# A helical minibinder against the transcription elongation factor GreB

The target is bacterial GreB: MGRWRPPVRPSSPYITAEGHRRLQDELKTLWVERREVVAAVTAAAAEGDRSENAEYIYRKKQLRGIDGRIRYLQKRLDVVEVVRQRPADPERVFFGARVRLAEASGQEVQYRIVGADETDAQQGWISIDSPVARALLGRRLDEEVDVPTPSGPRRLLIVDIAYA

The starting design is a 91-residue minibinder: GEIEEYLQELMLSKLREVLKEQFKDPKKLDEMMAELRGELAKEPGMSLIEMFRLMIQLRRKYKVELDEENVGKRNEVIKEVNRMRQAAAAQ

Structure prediction before any mutation:
């Protein structure tokens, strides 16, 4: 069991201003929910033997989940670095870029390069640390790039780059 | 041929409508459209990728700033007309 592993690269600390706001808002929502769950735990405890009360057990589990998420978000918010600035060259792909690419067939794909705390596979929001983002970073509008996609590597033309 | 010329003029007309709101000076839009027409005439069999590249080059030259929605509209027009051109060539 004790075989050596190569070190895992640490996640980049970068986050968009939008993503940072979303984490802050989630934390606020969790504190509100926590208040309600604590009240529900108190009410359930007042009704009898807490170890056998299904409502009490359920609410305690719910509270533990909320507290775990709060702690996690507090730690992340302490370390993330918000990237607010537009790049000096908006025709190059940097952090925060929305990139539209086209294949020779005309099939298109879009990505947004974001921080690890704000990825969304369904929207094409990919981590700056991902293989796709690595293939795109530093590339220019009008450049063809070999992009690792789920169906295998594809040669795609960068047809648009946008920054908020 | 006749069909290819018709499809190119249809593409140019649709593209002009997409770009119209991005130009304050309609003379500049007319200049861009004339240059596009000239480039298409030089390469009658221009591929779809080549069309995308030409659009990017003209965007740079005429300093056209399209939002993401309008880039999508432009690209759909280009793809639609290219499909029609390919279907006509197969006859």
């Amino acid at each position: 069991m004790g075989r050596w592993r190569p070190p895992v690269r640490p996640s980049s600390p970068y986050i968009t201003a939008e993503g940072h706001r979303r984490l802050q808002d989630e934390l606020k929502t969790l504190w509100v929910e926590r208040r309600e769950v604590v009240a529900a735990v108190t009410a359930a405890a007042a009704e009898g033997d807490r170890s056998e009360n299904a409502e009490y057990i359920y609410r305690k589990k719910q509270l533990r989940g909320i507290d775990g998420r709060i702690r996690y978000l507090q730690k992340r918010l302490d370390v993330v670095e918000v990237v607010r600035q537009r790049p000096a060259d908006p025709e190059r792909v940097f952090f925060g870029a929305r990139v539209r690419l086209a294949e020779a067939s005309g099939q298109e794909v879009q990505y947004r390069i974001v921080g690890a705390d704000e990825t969304d596979a369904q929207q094409g929001w990919i981590s700056i640390d991902s293989p796709v983002a690595r293939a795109l970073l530093g590339r220019r509008l009008d450049e063809e790039v070999d992009v690792p996609t789920p169906s295998g590597p594809r040669r795609l033309l960068i047809v648009d780059i946008a920054y908020a | 041929g006749e069909i290819e010329e018709y499809l190119q003029e249809l593409m140019l007309s649709k593209l002009r409508e997409v770009l119209k709101e991005q130009f304050k000076d309609p003379k500049k839009l007319d200049e861009m459209m004339a240059e596009l027409r000239g480039e298409l005439a030089k390469e009658p069999g221009m591929s779809l990728i080549e069309m995308f590249r030409l659009m990017i080059q003209l965007r740079r030259k005429y300093k056209v700033e399209l939002d993401e929605e309008n880039v999508g509209k432009r690209n759909e027009v280009i793809k639609e007309v290219n499909r029609m051109r390919q279907a006509a060539a197969a006859q």

The site is a patch of GreB strands and adjoining loops. Binder helix 3 lies over the target's nonpolar Ala102, Leu141, Leu157 and Val159, with the acidic Glu91, Asp142, Glu144 and Asp160 nearby. Helix 4 runs past the target's Arg100, Glu108 and Gln110.

All structures and binding outcomes here are computed predictions, with no experimental measurement behind them. Each mutant is compared with the parent, the best design up to that point, which changes only when a mutant improves on it.

## The contact face of helix 3

The first mutation is p.Phe52Gln, at a binder ring that rests on the target's Ala102 and Val159. The mutant is predicted to bind far worse and has no reliable docked arrangement. A polar amide is probably a poor cover for this nonpolar patch.

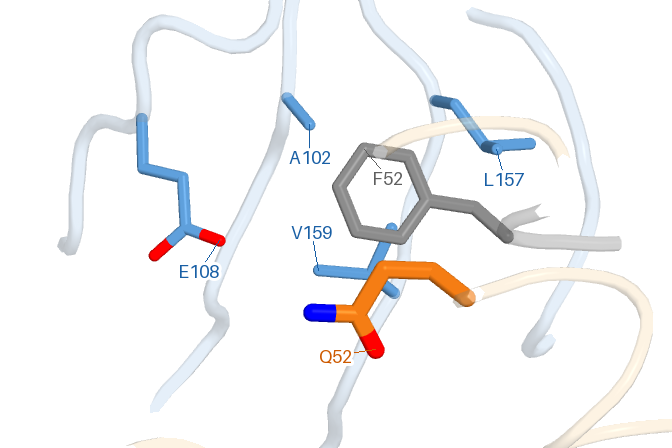
The p.Phe52Gln mutation near target Ala102, Leu157 and Val159, with the old side chain gray, the new one orange and target residues blue. Here and below, any dashes link polar atoms that lie close in one sampled model; some don't hold up in repeat predictions, and the text doesn't count them.

In p.Arg59Leu + p.Arg60Phe, two arginines are replaced. Arg59 touches the target's Leu141 and pairs with Asp160, while Arg60 pairs with Glu91 and Asp142 and hydrogen-bonds to the Leu141 backbone. The change is computed to be strongly unfavorable, leaving the binder's placement uncertain. Putting hydrophobic groups beside those acids may be the cost, but the two mutations cannot be separated.

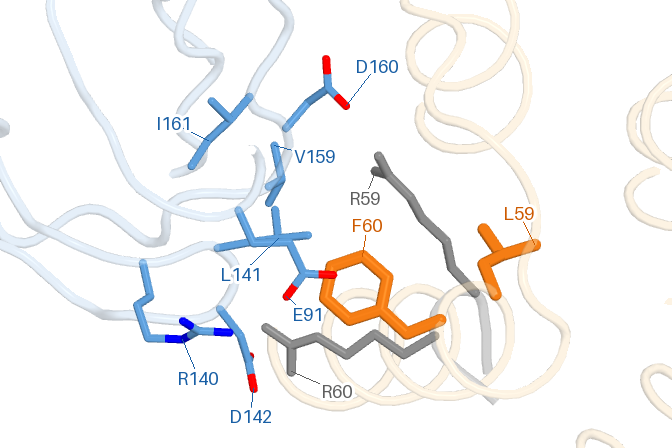
The p.Arg59Leu + p.Arg60Phe mutant laid onto the parent's pose, near target Glu91, Leu141, Asp142 and Asp160.

## Helix 4 and its neighbors on helix 3

On helix 4, p.Val71Leu lengthens a side chain that sits against the target's Asp160. Predicted binding is much worse, and no dependable complex emerges. Since the residue stays hydrophobic, size or shape is the likely problem.

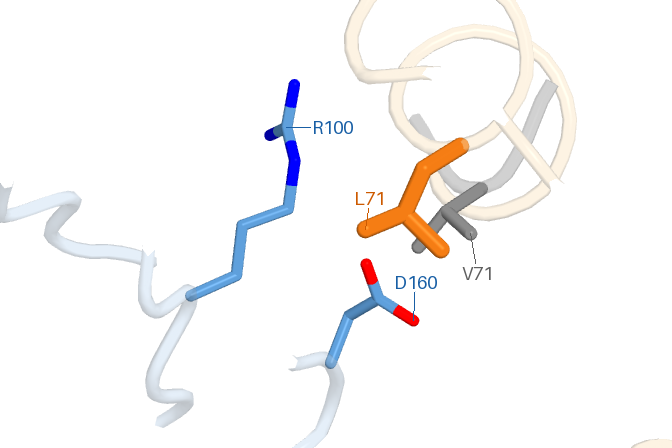
The p.Val71Leu mutation beside target Arg100 and Asp160.

Next door, p.Gly72Asp adds a carboxylate where glycine only grazes the target's Arg100. This mutant is predicted to bind better and becomes the parent. Asp72 forms a salt bridge with Arg100, a plausible source of the gain. Elsewhere, binder Arg53 and Arg59 gain hydrogen bonds to the backbones of target Asp142 and Val159 respectively, binder Leu66 reaches Ala162, and Val71 leaves Asp160.

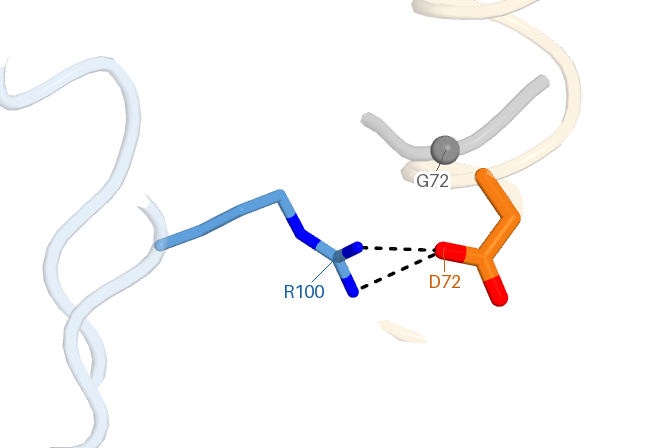
The p.Gly72Asp mutation beside target Arg100.

The pair p.Phe52His + p.Asp72Glu alters both the ring on the target's Ala102 and Val159 and the acid paired with Arg100. It is computed to be very unfavorable, with no trustworthy binding mode. A polar histidine may fail as glutamine did at position 52, though the longer acid could also contribute.

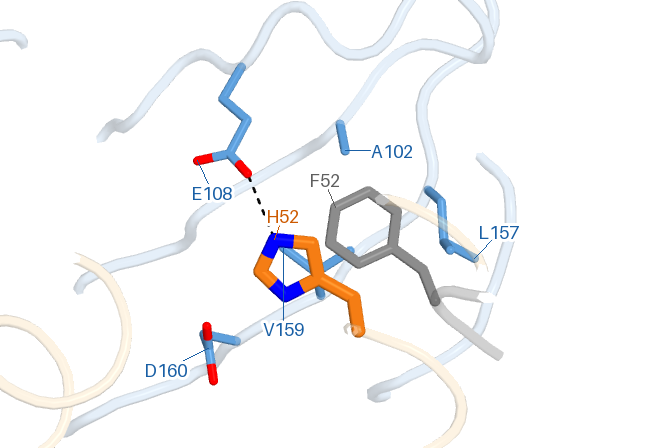
The p.Phe52His mutation near target Ala102, Leu157 and Val159.

With p.Arg53Lys + p.Asp72Gly, position 72 gives up its bridge to the target's Arg100. Arg53, for its part, pairs with Asp142 and Glu144, bonds to the Asp142 backbone and leans on Leu157. Predicted binding improves, and this mutant is the new parent.

Lys53 lies against the same target residues but keeps a salt bridge only with Glu144. Binder Glu68 gains a bridge to the target's Arg98 and a backbone hydrogen bond to Arg100, and Val71 returns to Asp160. Because the design now differs from the start only at position 53, lysine accounts for the computed advantage over the start. It may fit more comfortably than arginine, though the contacts do not show why.

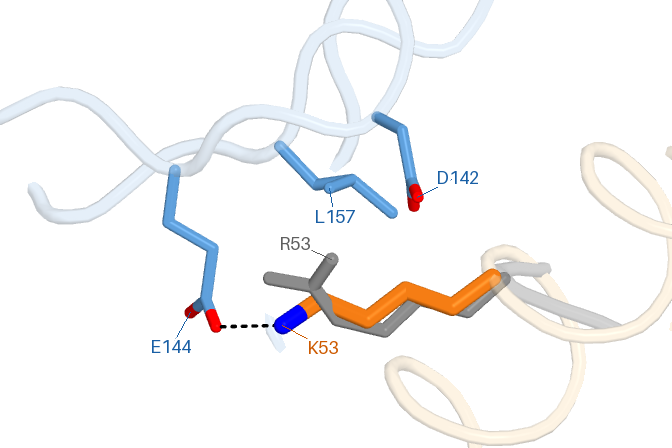
The p.Arg53Lys mutation among target Asp142, Glu144 and Leu157.

## The acidic borders of the site

In p.Leu48Asp + p.Asn75Asp, the old leucine merely brushes the target's Ala104 to Gly106 loop, and the asparagine touches and hydrogen-bonds to Glu108. The mutant is predicted to bind far worse and cannot be docked with confidence. Repulsion between Asp75 and the target's Glu108 is a reasonable guess, though Asp48 may share the blame.

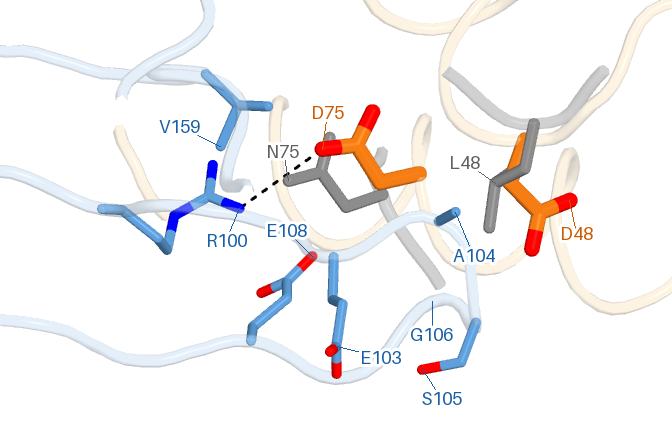
The p.Leu48Asp + p.Asn75Asp mutations near target Ala104, Ser105, Gly106 and Glu108.

Two lysines change in p.Lys53Met + p.Lys79Glu. Lys53 pairs with the target's Glu144, while Lys79 pairs with Glu108 and both touches and hydrogen-bonds to Gly106. The computed effect is severely unfavorable, and the binder's position is unresolved. Neither replacement can pair with an acid, and Glu79 would probably repel the target's Glu108.

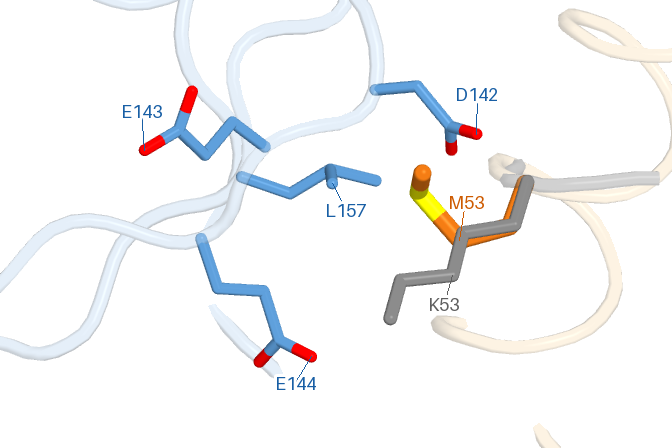
The p.Lys53Met mutation laid onto the parent's pose, near target Asp142, Glu144 and Leu157.

The single mutation p.Arg60Asn shortens the residue that bridges to the target's Glu91 and Asp142 and bonds to the Leu141 backbone. Predicted binding is about the same, so the parent stays. Asn60 hardly reaches Glu91, and binder Arg59 loses its bridge to Asp160 as well. These ion pairs seem dispensable, perhaps because water competes well for charges at an interface's edge.

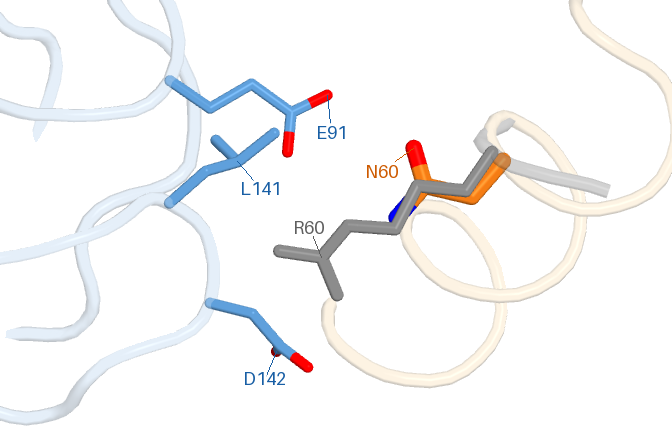
The p.Arg60Asn mutation near target Glu91, Leu141 and Asp142.

## Packing across both helices

In p.Ile56Pro + p.Glu68Ile, the old isoleucine rests on the target's Leu141 and Asp142. Glu68 touches Arg98 and Ala162, pairs with Arg98 and makes a backbone hydrogen bond with Arg100. A much weaker interaction is predicted, without a credible pose. Proline probably disrupts helix 3, which leaves the effect of Ile68 unknown.

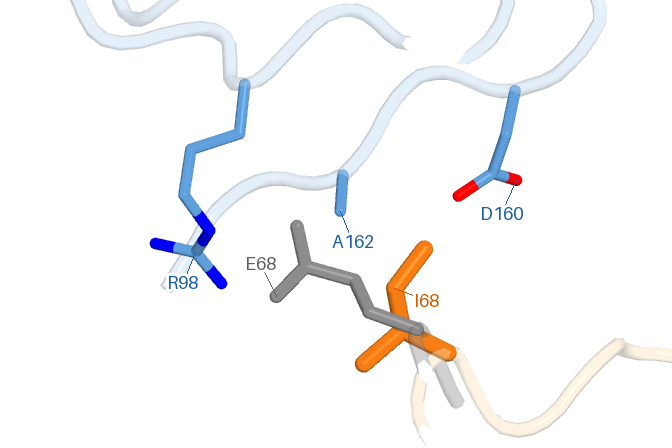
The p.Glu68Ile mutation laid onto the parent's pose, near target Arg98, Asp160 and Ala162.

Next, p.Lys53Tyr + p.Arg60Glu replaces the partners of the target's Glu144 and of its Glu91 and Asp142, respectively. This is computed to be highly unfavorable, and docking is inconclusive. A neutral residue was tolerated at position 60, but an acid may be repelled there, and tyrosine cannot supply the charge at 53.

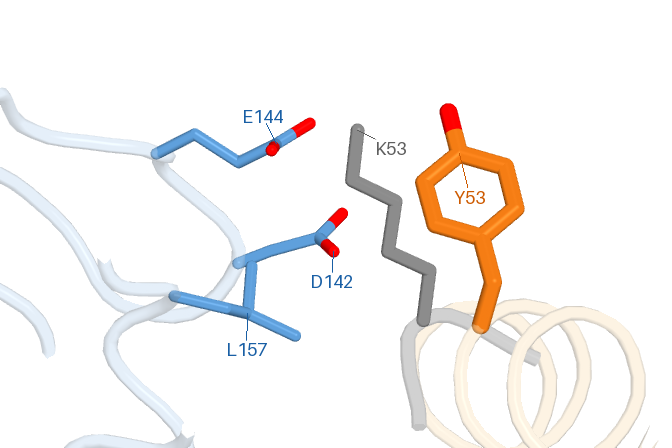
The p.Lys53Tyr mutation laid onto the parent's pose, near target Asp142, Glu144 and Leu157.

Rings enter both helices in p.Lys53His + p.Val71Phe, replacing the lysine paired with the target's Glu144 and the valine against Arg100 and Asp160. The mutant is predicted to bind far worse, with no settled placement. Histidine is shorter than lysine and mostly neutral, and phenylalanine may crowd position 71 as leucine seemed to.

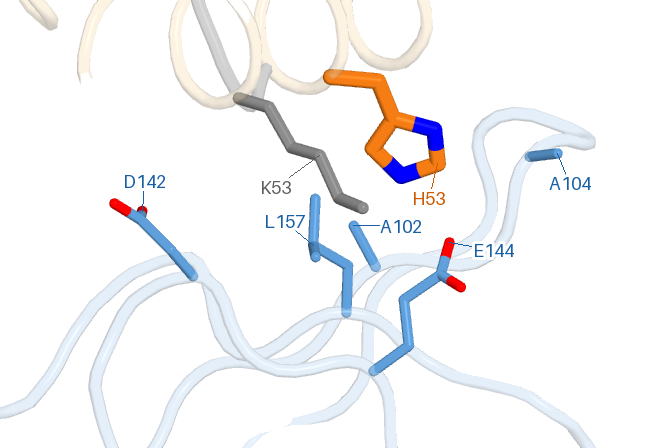
The p.Lys53His mutation near target Asp142, Glu144 and Leu157.

With p.Glu68Gln, an amide replaces the acid that pairs with the target's Arg98. The computed effect is essentially neutral, and the parent is kept. Gln68 loses the salt bridge but still lies on Arg98 and Ala162 and keeps the backbone bond to Arg100. The charge here apparently matters little.

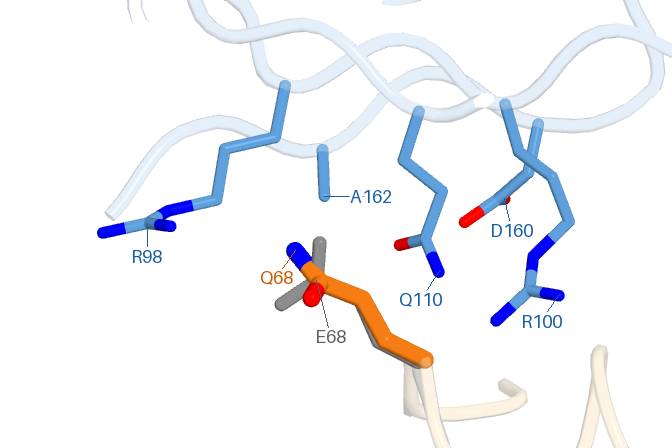
The p.Glu68Gln mutation near target Arg98, Arg100 and Ala162.

The mutant p.Ile56Leu + p.Val71Arg changes two β-branched residues, the first on the target's Leu141 and Asp142, the second on Arg100 and Asp160. Its predicted binding falls sharply, and no convincing complex forms. Arginine is another large residue at 71 and would sit near the target's Arg100, so Leu56 need not be responsible.

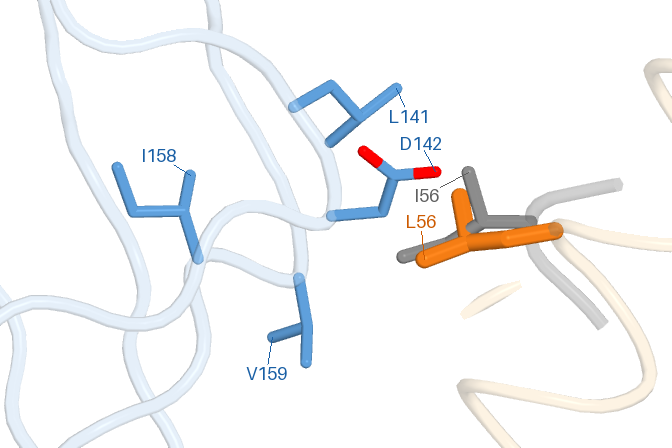
The p.Ile56Leu mutation near target Leu141, Asp142 and Val159.

In p.Ile56Val + p.Arg59Tyr, the isoleucine on the target's Leu141 and Asp142 is trimmed, and the arginine paired with Asp160 becomes aromatic. The pair is computed to be very unfavorable, with no reliable pose. Valine may leave a gap, or tyrosine may fit poorly beside the acid.

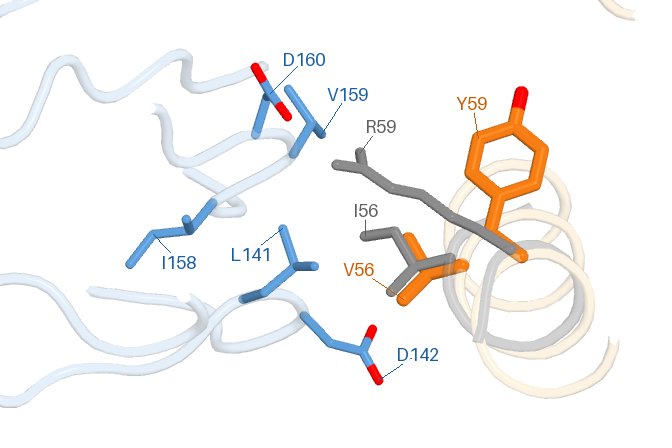
The p.Ile56Val + p.Arg59Tyr mutant laid onto the parent's pose, near target Leu141, Asp142 and Asp160.

## The connecting loop and the start of helix 4

In p.Leu66Ser + p.Glu68Trp, the loop leucine has no consistent contact with GreB, while Glu68 sits on the target's Arg98 and Ala162 and bonds through backbone to Arg100. This mutant is predicted to bind better and takes over as parent.

Trp68 spreads across the target's Arg98, Val99, Arg100, Gln110, Asp160 and Ala162, keeping the backbone bond. Ser66 only skims Asp160 and Ile161, while binder Val71 and Asn75 lose their packing on Arg100 and Glu108 respectively. An indole can lie flat on a sheet and stack against arginines, so tryptophan is the likelier contributor, but neither mutation is tested alone.

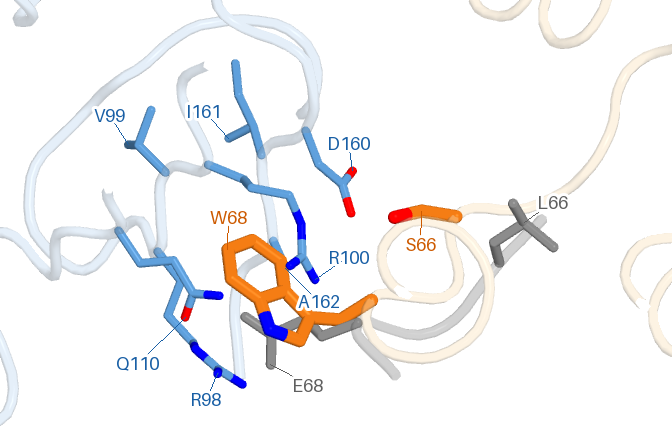
The p.Leu66Ser + p.Glu68Trp mutations near target Arg98, Val99, Arg100, Gln110, Asp160 and Ala162.

## Back on helix 3

The pair p.Arg59Leu + p.Arg60Tyr removes Arg59's bridge to the target's Asp160 and Arg60's links to Glu91, Asp142 and Leu141. Arg60 also lies near the like-charged Arg140 of the target. Predicted binding is far worse, and the docking is unreliable. Given the tolerance for Asn60, the trouble may be Leu59, a ring at 60, or the loss of both charges together.

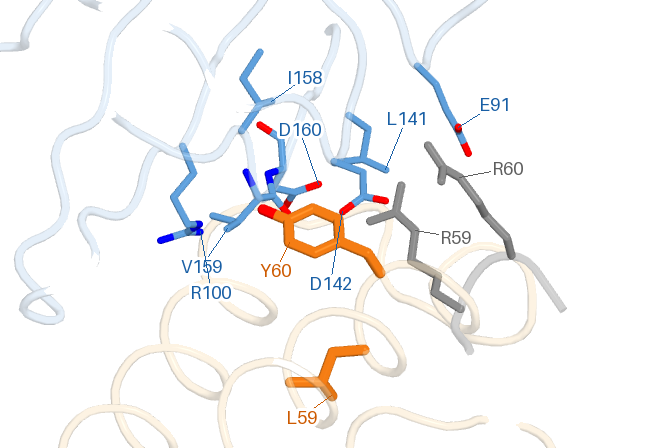
The p.Arg59Leu + p.Arg60Tyr mutant laid onto the parent's pose, near target Glu91, Leu141, Asp142 and Asp160.

With p.Phe52Ile, an aliphatic side chain replaces the ring covering the target's Ala102, Leu157 and Val159. The mutant is predicted to bind worse, though it still docks. Ile52 reaches only Val159, and binder Leu48 picks up a contact with Gly106. Hydrophobicity seems to preserve the pose, while full coverage takes the broader ring.

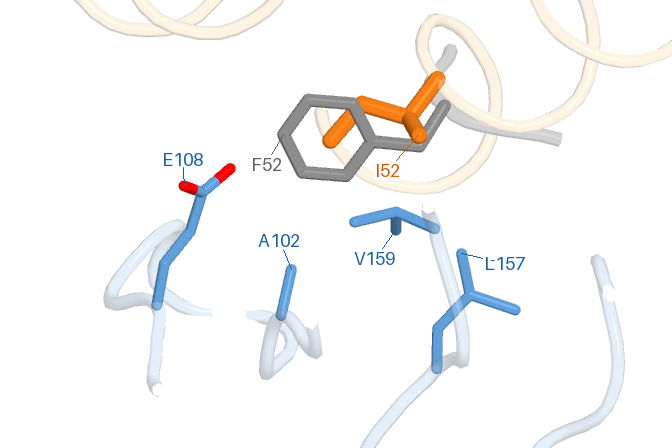
The p.Phe52Ile mutation near target Ala102, Leu157 and Val159.

## The complex as a whole

The best design carries p.Arg53Lys + p.Leu66Ser + p.Glu68Trp. It is predicted to bind far better than the start, with a confidently modelled interface.

Its sequence is: GEIEEYLQELMLSKLREVLKEQFKDPKKLDEMMAELRGELAKEPGMSLIEMFKLMIQLRRKYKVESDWENVGKRNEVIKEVNRMRQAAAAQ

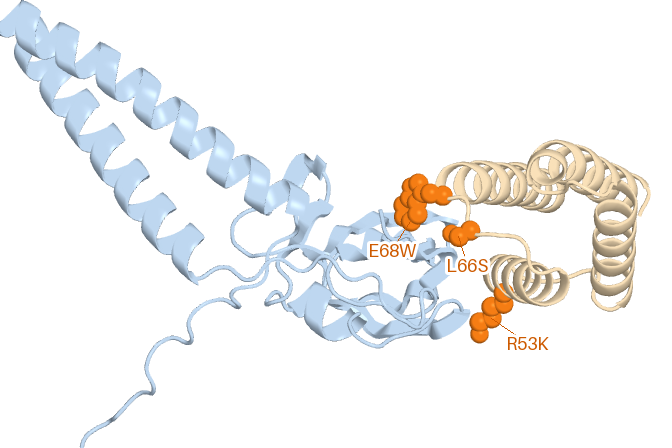
The final complex, with the target pale blue, the binder pale orange and side chains that differ from the start as orange spheres.

For this face of GreB, the predictions favor a hydrophobic stripe on helix 3. Phe52 covers the target's Ala102, Leu157 and Val159, flanked by Ile49 on Ala104 and Leu157 and by Ile56 on Leu141 and Val159. Position 49 is untested, and 56 changes only in pairs. On helix 4, they favor a small valine at 71 and a broad tryptophan at 68 over the target's Arg98 and Arg100, the latter seen only together with Ser66.

Around this core, the preferred design places Lys53 at the target's Glu144, Arg59 at Asp160, and Asn75 and Lys79 at Glu108. Position 60 accepts arginine or asparagine, and an acid at 72 helps in the starting background but is absent from the best design.

The predictions argue against polar or smaller residues at 52 and extra bulk at 71. With less certainty, since the evidence comes from paired mutations, they also disfavor proline within helix 3, uncharged residues at 53, hydrophobic pairs at 59 and 60, and new acids facing the target's own.